# Reshaping a minibinder against a Variovorax NTF2 family protein

A phenylalanine lay on the target's β-sheet, where both helices of an 89-residue minibinder and the loop between them came to rest against it. The target was a nuclear transport factor 2 (NTF2) family protein from Variovorax, possibly just one domain of it.

Target sequence: MLPVHVVQRQFEAYNAHDLSAFLETYAENAELYRAPSTEPVASGKAAISELYATKVFAVKSHRAELLSRMVCGTKVVDHERVFGLRERPFEVVAVYHMANGLIERVWIFPEE

Starting binder: QQHINASNRDLFRILVFLLRQFPNIEDPEINAILAELIMRIFYVLLRRFLQNKRNGGGNDKDDKDALEFYFLFKRFKKLIRRRRRRRRR

Folding the sequences together gives this model.
Amino acid sequence: MLPVHVVQRQFEAYNAHDLSAFLETYAENAELYRAPSTEPVASGKAAISELYATKVFAVKSHRAELLSRMVCGTKVVDHERVFGLRERPFEVVAVYHMANGLIERVWIFPEE
Amino acid sequence: QQHINASNRDLFRILVFLLRQFPNIEDPEINAILAELIMRIFYVLLRRFLQNKRNGGGNDKDDKDALEFYFLFKRFKKLIRRRRRRRRR
């Protein structure tokens, strides 16, 4: 499966509030980073599941708008505006690294 | 086959966003990913610009894109110089 199709499935699952479908796009050993931290915020699919379940999918109004997307080999770069998680919408750039048809690493570059 | 399917406008938006984040990132691995992405965007924009010139193109929008490319690229080079000075070794 092409990297962009996997990331698109994750994006759609995110907006459909479907945590199970969201997690299916991730590798078991996947890691999530949030800049400027040098430590992963979640290491492994179980940790990613807990993080998203408690911080994102628990919020009924959460949603993301895809502003721009760039595909570079095994990486997909999504520029998004995120709603519902903070008092005001905010922008992020998410960099997804694909391996074996699954998301293996994500780097989140928040607006602030 | 790798394709960048974003419009020039979208690429400039991503580029501006990444350049704004670049000075705040000290981790070598994350910094290398940012630099690679920034350079790849510049490469794509440059290739599109050169293809337009070869096809006999040249209009106000193309000139505006070339100017924006130039100023953003100068900003990136300045940021790289500042990063080298701040690392001290």

All structures were predicted, and every outcome came from comparing computed interfaces, not from measurement. Each variant was made from and judged against the parent, the best design so far. Swapped residues always belong to the binder, and the residues they touch to the target.

## I14Q and I25W

Binder Ile14, in the first helix, touched target Ser68, while Ile25, in the loop, touched Ala35, Pro36 and that phenylalanine, Phe109. With both swapped, the modelled interface deteriorated. No reliable pose emerged, so contacts could not explain the loss.

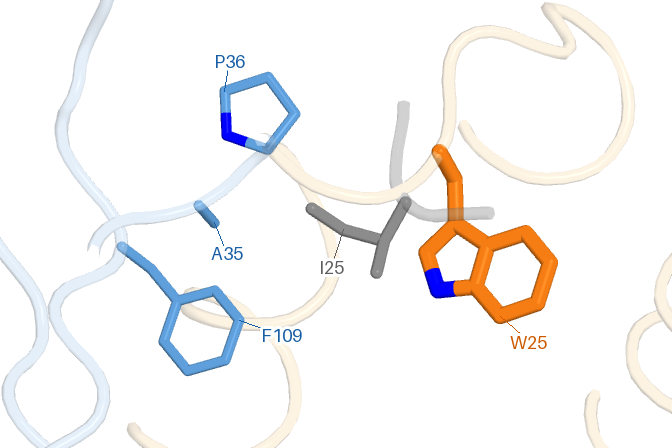
I25W laid onto the parent's pose near target Ala35, Pro36 and Phe109, with the old side chain gray, the new one orange and target residues blue. Throughout, dashed lines are the polar contacts of just the one model drawn; the text counts only contacts that most of the models share.

## F17N

Phe17, in the first helix, lay against target His79, Glu91, Val92, Val93, Phe109 and Glu111. Asparagine was predicted to be damaging. The binder's placement became uncertain, perhaps because a small amide covered this partly hydrophobic patch poorly.

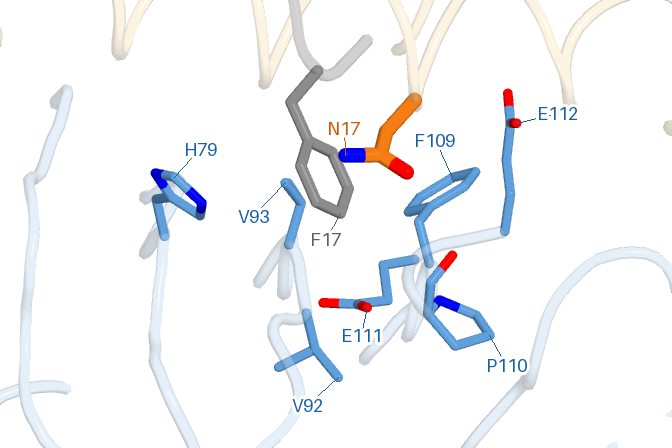
F17N beside target His79, Val93, Phe109 and Glu111.

## D10E and R48Q

Asp10, in the first helix, hydrogen-bonded to target Ser68; Arg48, in the second, had no lasting partner. This variant was less likely to bind, by the model. It could not be placed with confidence, leaving the cause open.

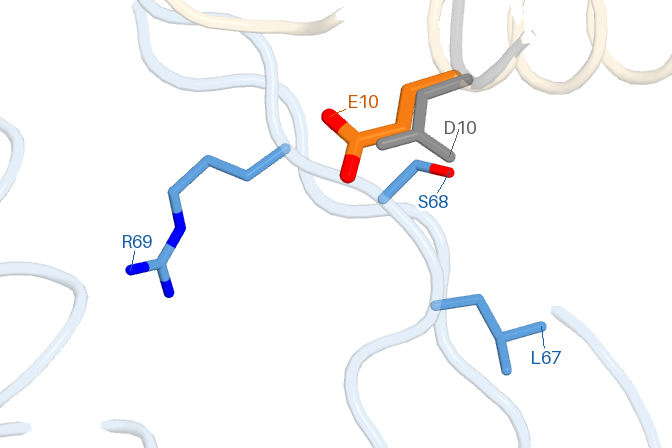
D10E beside target Leu67, Ser68 and Arg69.

## F17I

The ring of Phe17, spanning the target from His79 to Glu111, gave way to isoleucine. The modelled interface improved greatly, and this variant became the parent.

Ile17 kept Val93, Phe109 and Glu111. Elsewhere, binder His3 gained a backbone hydrogen bond with target Val71 and binder Arg13 reached target His79, although some contacts went, including Asp10's hydrogen bond. A compact hydrophobic side chain probably let the helix settle better on the sheet.

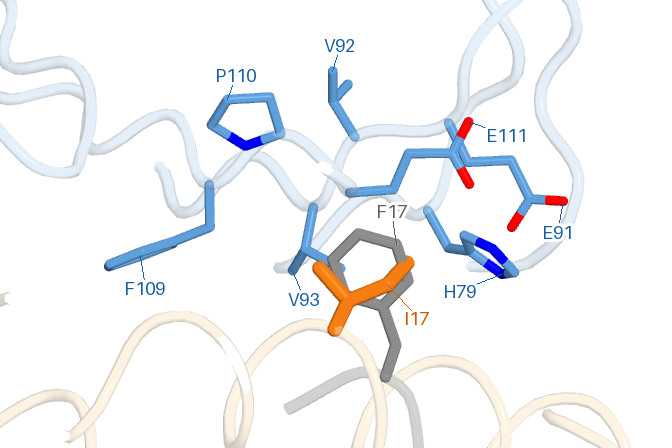
F17I among target His79, Val93, Phe109 and Glu111.

## I14Y and N24V

Ile14 now rested on target His79 and Val93, while Asn24, at the helix's end, grazed Pro36. The pair of swaps was computed to be strongly unfavorable. Tyr14 hydrogen-bonded to Ser68 and His79, and Val24 met Pro36, but binder His3 lost its backbone bond. The bulky ring may have displaced the binder.

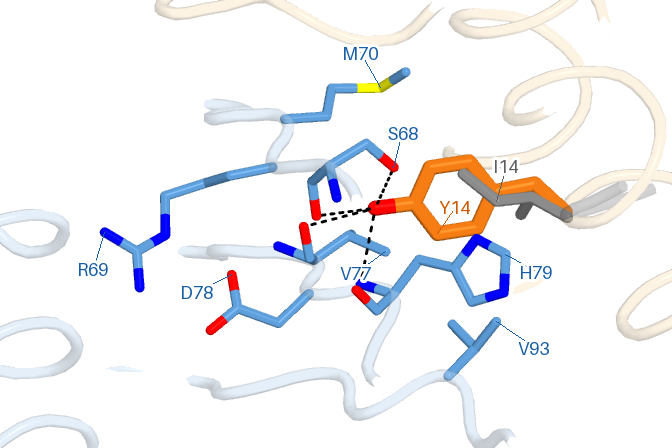
I14Y among target Ser68, Val77, His79 and Val93.

## I25L and L37H

Ile25 touched target Phe109, and Leu37, in the second helix, touched Val77. The modelled interface deteriorated sharply. Both replacements kept those partners, yet binder Gln21 lost its hydrogen bond to target Pro110, and Asp27 left target Thr38. Altered branching in the loop or a polar ring against valine could have been responsible.

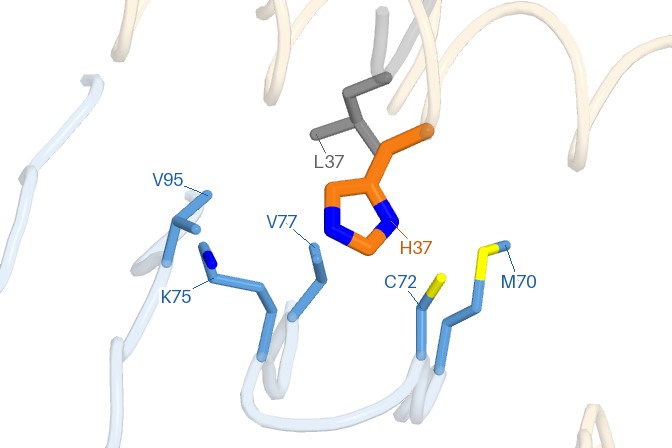
L37H near target Met70, Val77 and Val95.

## D27N and F49L

Asp27, in the loop, leaned on target Thr38; Phe49, in the second helix, made no consistent contact. The swaps were predicted to be advantageous, and both were carried forward. Asn27 added a hydrogen bond to the Thr38 backbone, while Leu49 stayed unengaged. An amide can donate a hydrogen bond where a carboxylate cannot, a plausible explanation, though neither swap was tested alone.

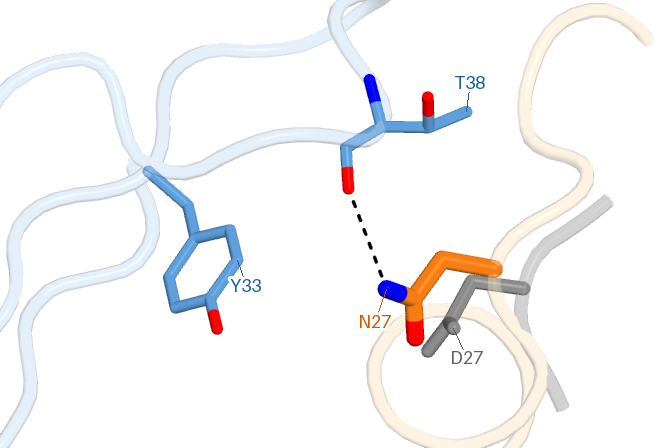
D27N beside target Tyr33 and Thr38.

## L11F

Leu11, in the first helix, only brushed target Met70. Phenylalanine made binding less likely, by the model. The ring did settle against Met70, so the contacts offered no clear reason for the decline.

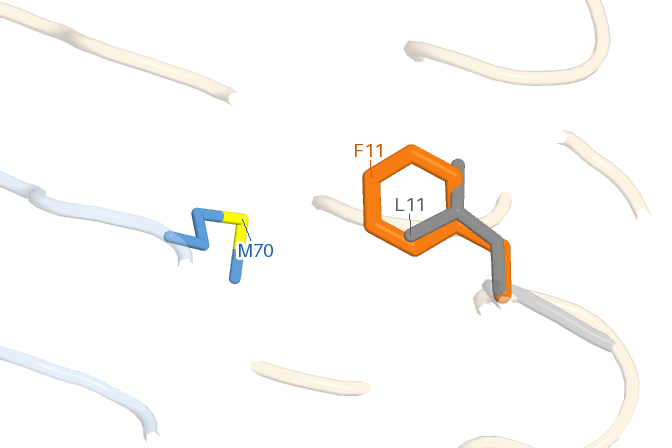
L11F beside target Met70.

## I17V and R20D

Ile17 covered target Val93, Phe109 and Glu111, and Arg20, a turn along, hydrogen-bonded to the Glu111 backbone. The combination was predicted to be severely damaging. Val17 retained its partners, but Asp20 found none, and binder Ile30 left target Phe109. An acid near target Glu111 and Glu112 may have been repelled, or valine may have filled too little space.

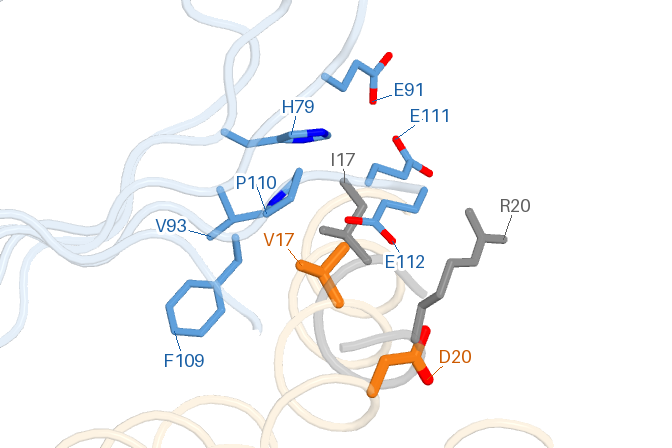
I17V and R20D near target Val93, Phe109, Glu111 and Glu112.

## I17Y

Ile17, on the same target patch, was next swapped alone for tyrosine. This was computed to be unfavorable. Tyr17 hydrogen-bonded to the backbones of Glu91, Phe109, Pro110 and Glu111, but binder His3 lost its backbone bond and Arg13 its salt bridge to target Glu111. Like phenylalanine, tyrosine seemed too large here.

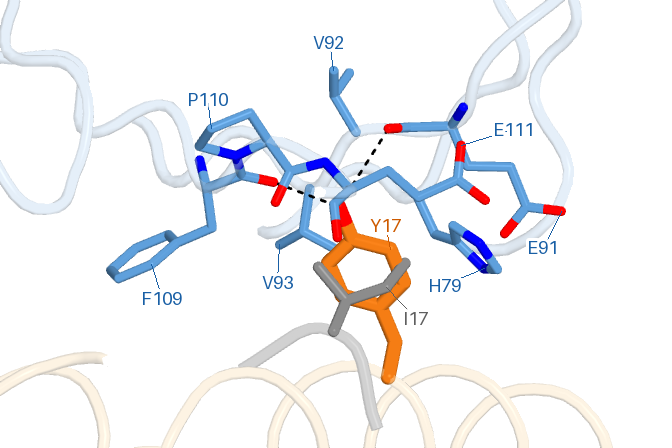
I17Y among target Glu91, Val93, Phe109 and Pro110.

## D10P and R13Y

Asp10 touched target Ser68, and Arg13 formed salt bridges with Glu91 and Glu111. By the model, the variant was far less likely to bind. It had no dependable pose. Proline may have distorted the helix, and tyrosine lacked the charge to pair with those glutamates.

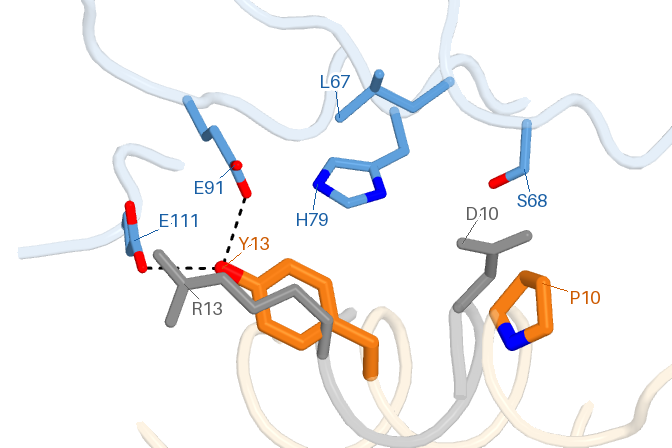
R13Y and D10P near target Ser68, His79, Glu91 and Glu111.

## A6E and R20K

Ala6, in a loop, skimmed target Ser68, while Arg20 held the Glu111 backbone. A large deterioration of the modelled interface followed. Glu6 hydrogen-bonded to the Arg69 backbone and Lys20 formed a salt bridge with Glu112, but binder His3 lost its bond to target Val71. The new polar contacts may have come at the cost of strand pairing.

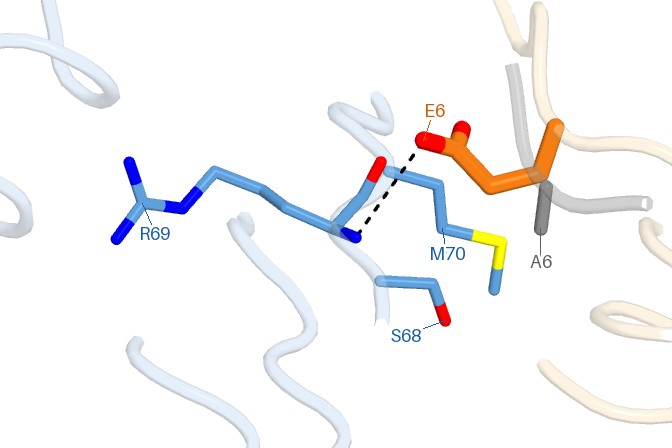
A6E beside target Ser68, Arg69 and Met70.

## I4V

Ile4, in the binder's short strand, lay on target Met70. Valine was predicted to be tolerated, with no clear change, so the parent stayed. Val4 still reached Met70, and binder Asn5 gained a backbone bond with target Arg69. Either β-branched residue apparently suited the strand.

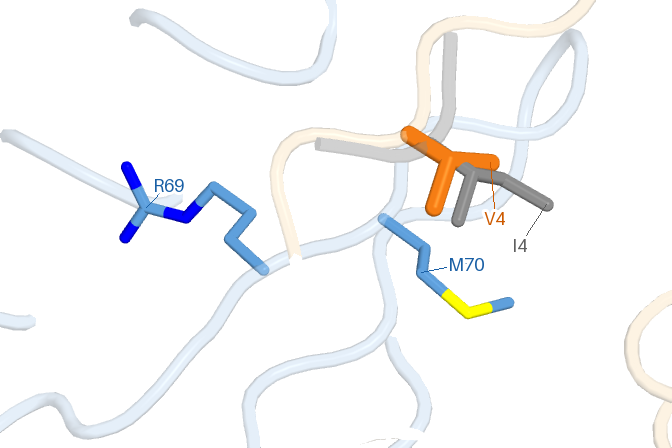
I4V beside target Arg69 and Met70.

## I4L and E29I

Ile4 touched target Met70, and Glu29, in the second helix, formed a salt bridge with Arg105. Together the swaps were computed to be highly unfavorable. Leu4 left Met70 and merely grazed target Val4, Arg69 and Val71; the salt bridge and binder His3's backbone bond vanished. A shifted strand, the lost charge or both could account for this.

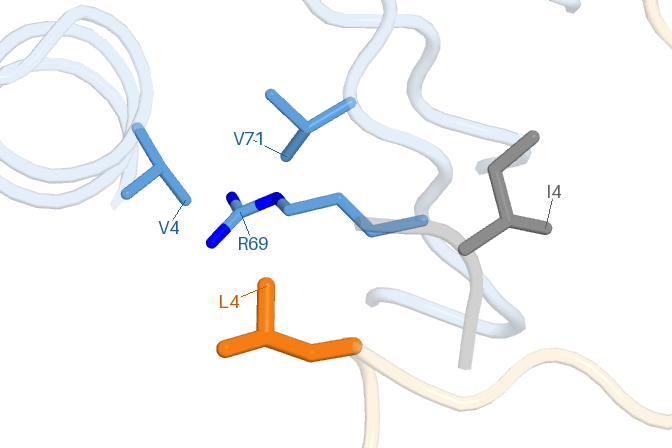
I4L near target Val4, Arg69 and Val71, with the old binder laid onto the new pose.

## H3Y and Q21H

His3 paired with the backbone of target Val71. Gln21, in the first helix, touched Ala35 and Phe109 and hydrogen-bonded to the Pro110 backbone. The modelled interface improved, and both swaps entered the parent.

Tyr3 kept the pairing and added packing against Val71, His21 preserved glutamine's contacts, and binder Asn5 paired with target Arg69. A better-seated strand was a likely reason, but the swaps' contributions could not be separated.

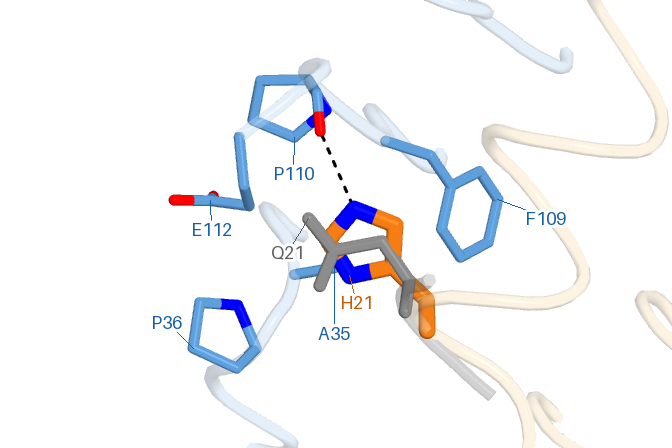
Q21H among target Ala35, Phe109 and Pro110.

## Y3L and H21F

Tyr3 lay against target Val71, and His21 hydrogen-bonded to Pro110. Replacing both was predicted to be damaging. Leu3 kept only the backbone bond, and binder Asn5 lost its pairing. Phe21 touched Ala35, Pro36, Phe109 and Pro110 but could donate no side-chain hydrogen bond. Any of these losses may have mattered.

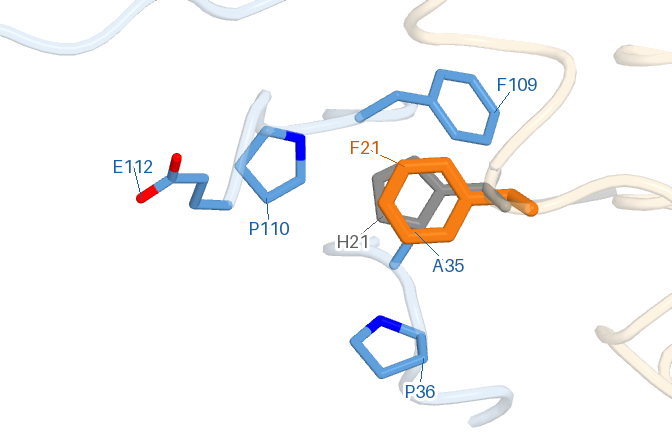
H21F among target Ala35, Pro36, Phe109 and Pro110.

## I4V and L37V

Ile4 and Leu37 touched target Met70 and Val77, respectively. The modelled interface was essentially unchanged in quality, and the parent was retained. Both contacts survived, Val37 also reached Val95, and binder Glu36 formed a salt bridge with target Lys75. Smaller aliphatic residues seemed sufficient.

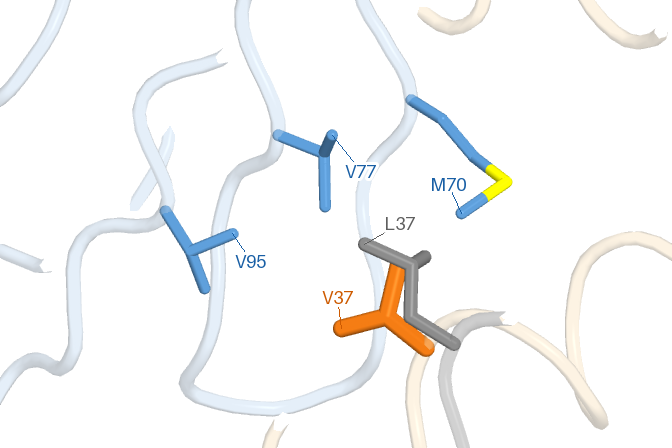
L37V near target Met70, Val77 and Val95.

## I14L and N27G

Ile14 sat on target His79 and Val93; Asn27 touched Thr38, by now without its hydrogen bond. Binding became much less likely, by the model. Leu14 kept its partners, but Gly27 lost Thr38, and binder Arg13 no longer packed against target Glu91. A looser loop or leucine's different shape may have been the cause.

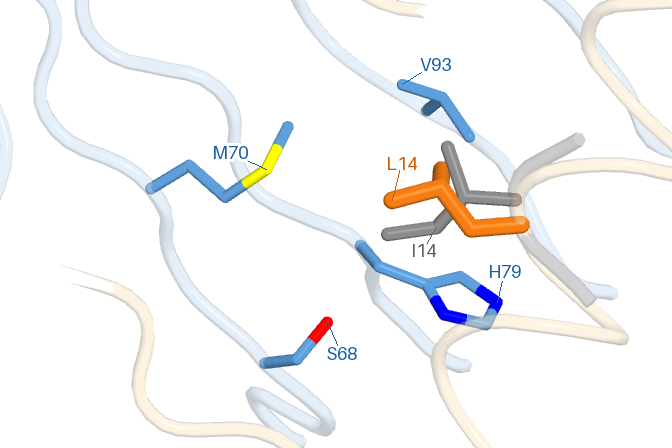
I14L among target Ser68, Met70, His79 and Val93.

## D10Q and I14L

Asp10 rested on target Ser68, with Ile14 again on His79 and Val93. These swaps were computed to be strongly unfavorable. Gln10 added a hydrogen bond to the Leu67 backbone and Leu14 held its contacts, but binder Arg13 and Ile17 lost packing against target Glu91 and Phe109, respectively. Its presence in both variants cast suspicion on I14L, though it was never isolated.

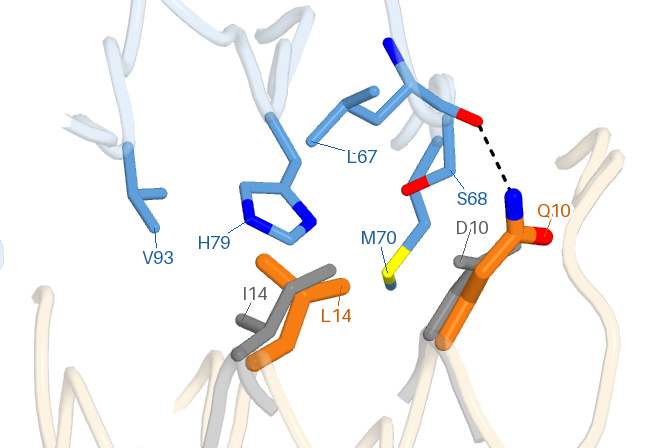
I14L and D10Q near target Leu67, Ser68, His79 and Val93.

## H3Y, F17I, Q21H, D27N and F49L together

The best design was the parent formed by adding H3Y and Q21H to F17I, D27N and F49L. Its interface was confidently predicted, and by the model it was far more likely to bind than the starting design.

Final binder: QQYINASNRDLFRILVILLRHFPNIENPEINAILAELIMRIFYVLLRRLLQNKRNGGGNDKDDKDALEFYFLFKRFKKLIRRRRRRRRR

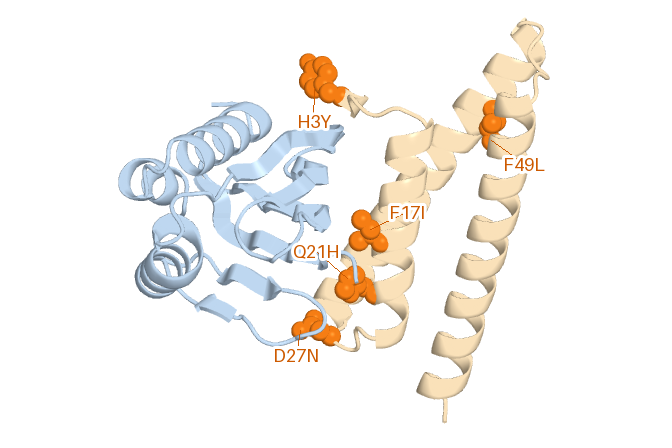
The final complex, with the target pale blue, the binder pale orange and side chains that differ from the start as orange spheres.

The predictions favored a binder that covered the target's sheet with aliphatic side chains. Binder Ile14, Ile17 and Leu18 gathered around target Val93 and Phe109; Ile30, Ile33 and Leu34 around target Trp107 and Phe109; and Leu37 on target Val77. Binder position 17 gave the clearest lesson, with isoleucine preferred to aromatic rings or a small amide.

At the edges, the predictions favored a short binder strand paired with target Arg69 and Val71, carrying tyrosine at position 3 and isoleucine or valine at 4. Less certainly, since these swaps came in pairs, they favored binder Arg13 facing target Glu91 and Glu111, Glu29 facing target Arg105, arginine at 20, a hydrogen-bond donor at 21 and asparagine at 27.

They argued against aromatic bulk at binder positions 11 and 17 and, tentatively, against replacing Ile14. New hydrogen bonds were a poor trade in the model whenever the strand lost its pairing with target Val71.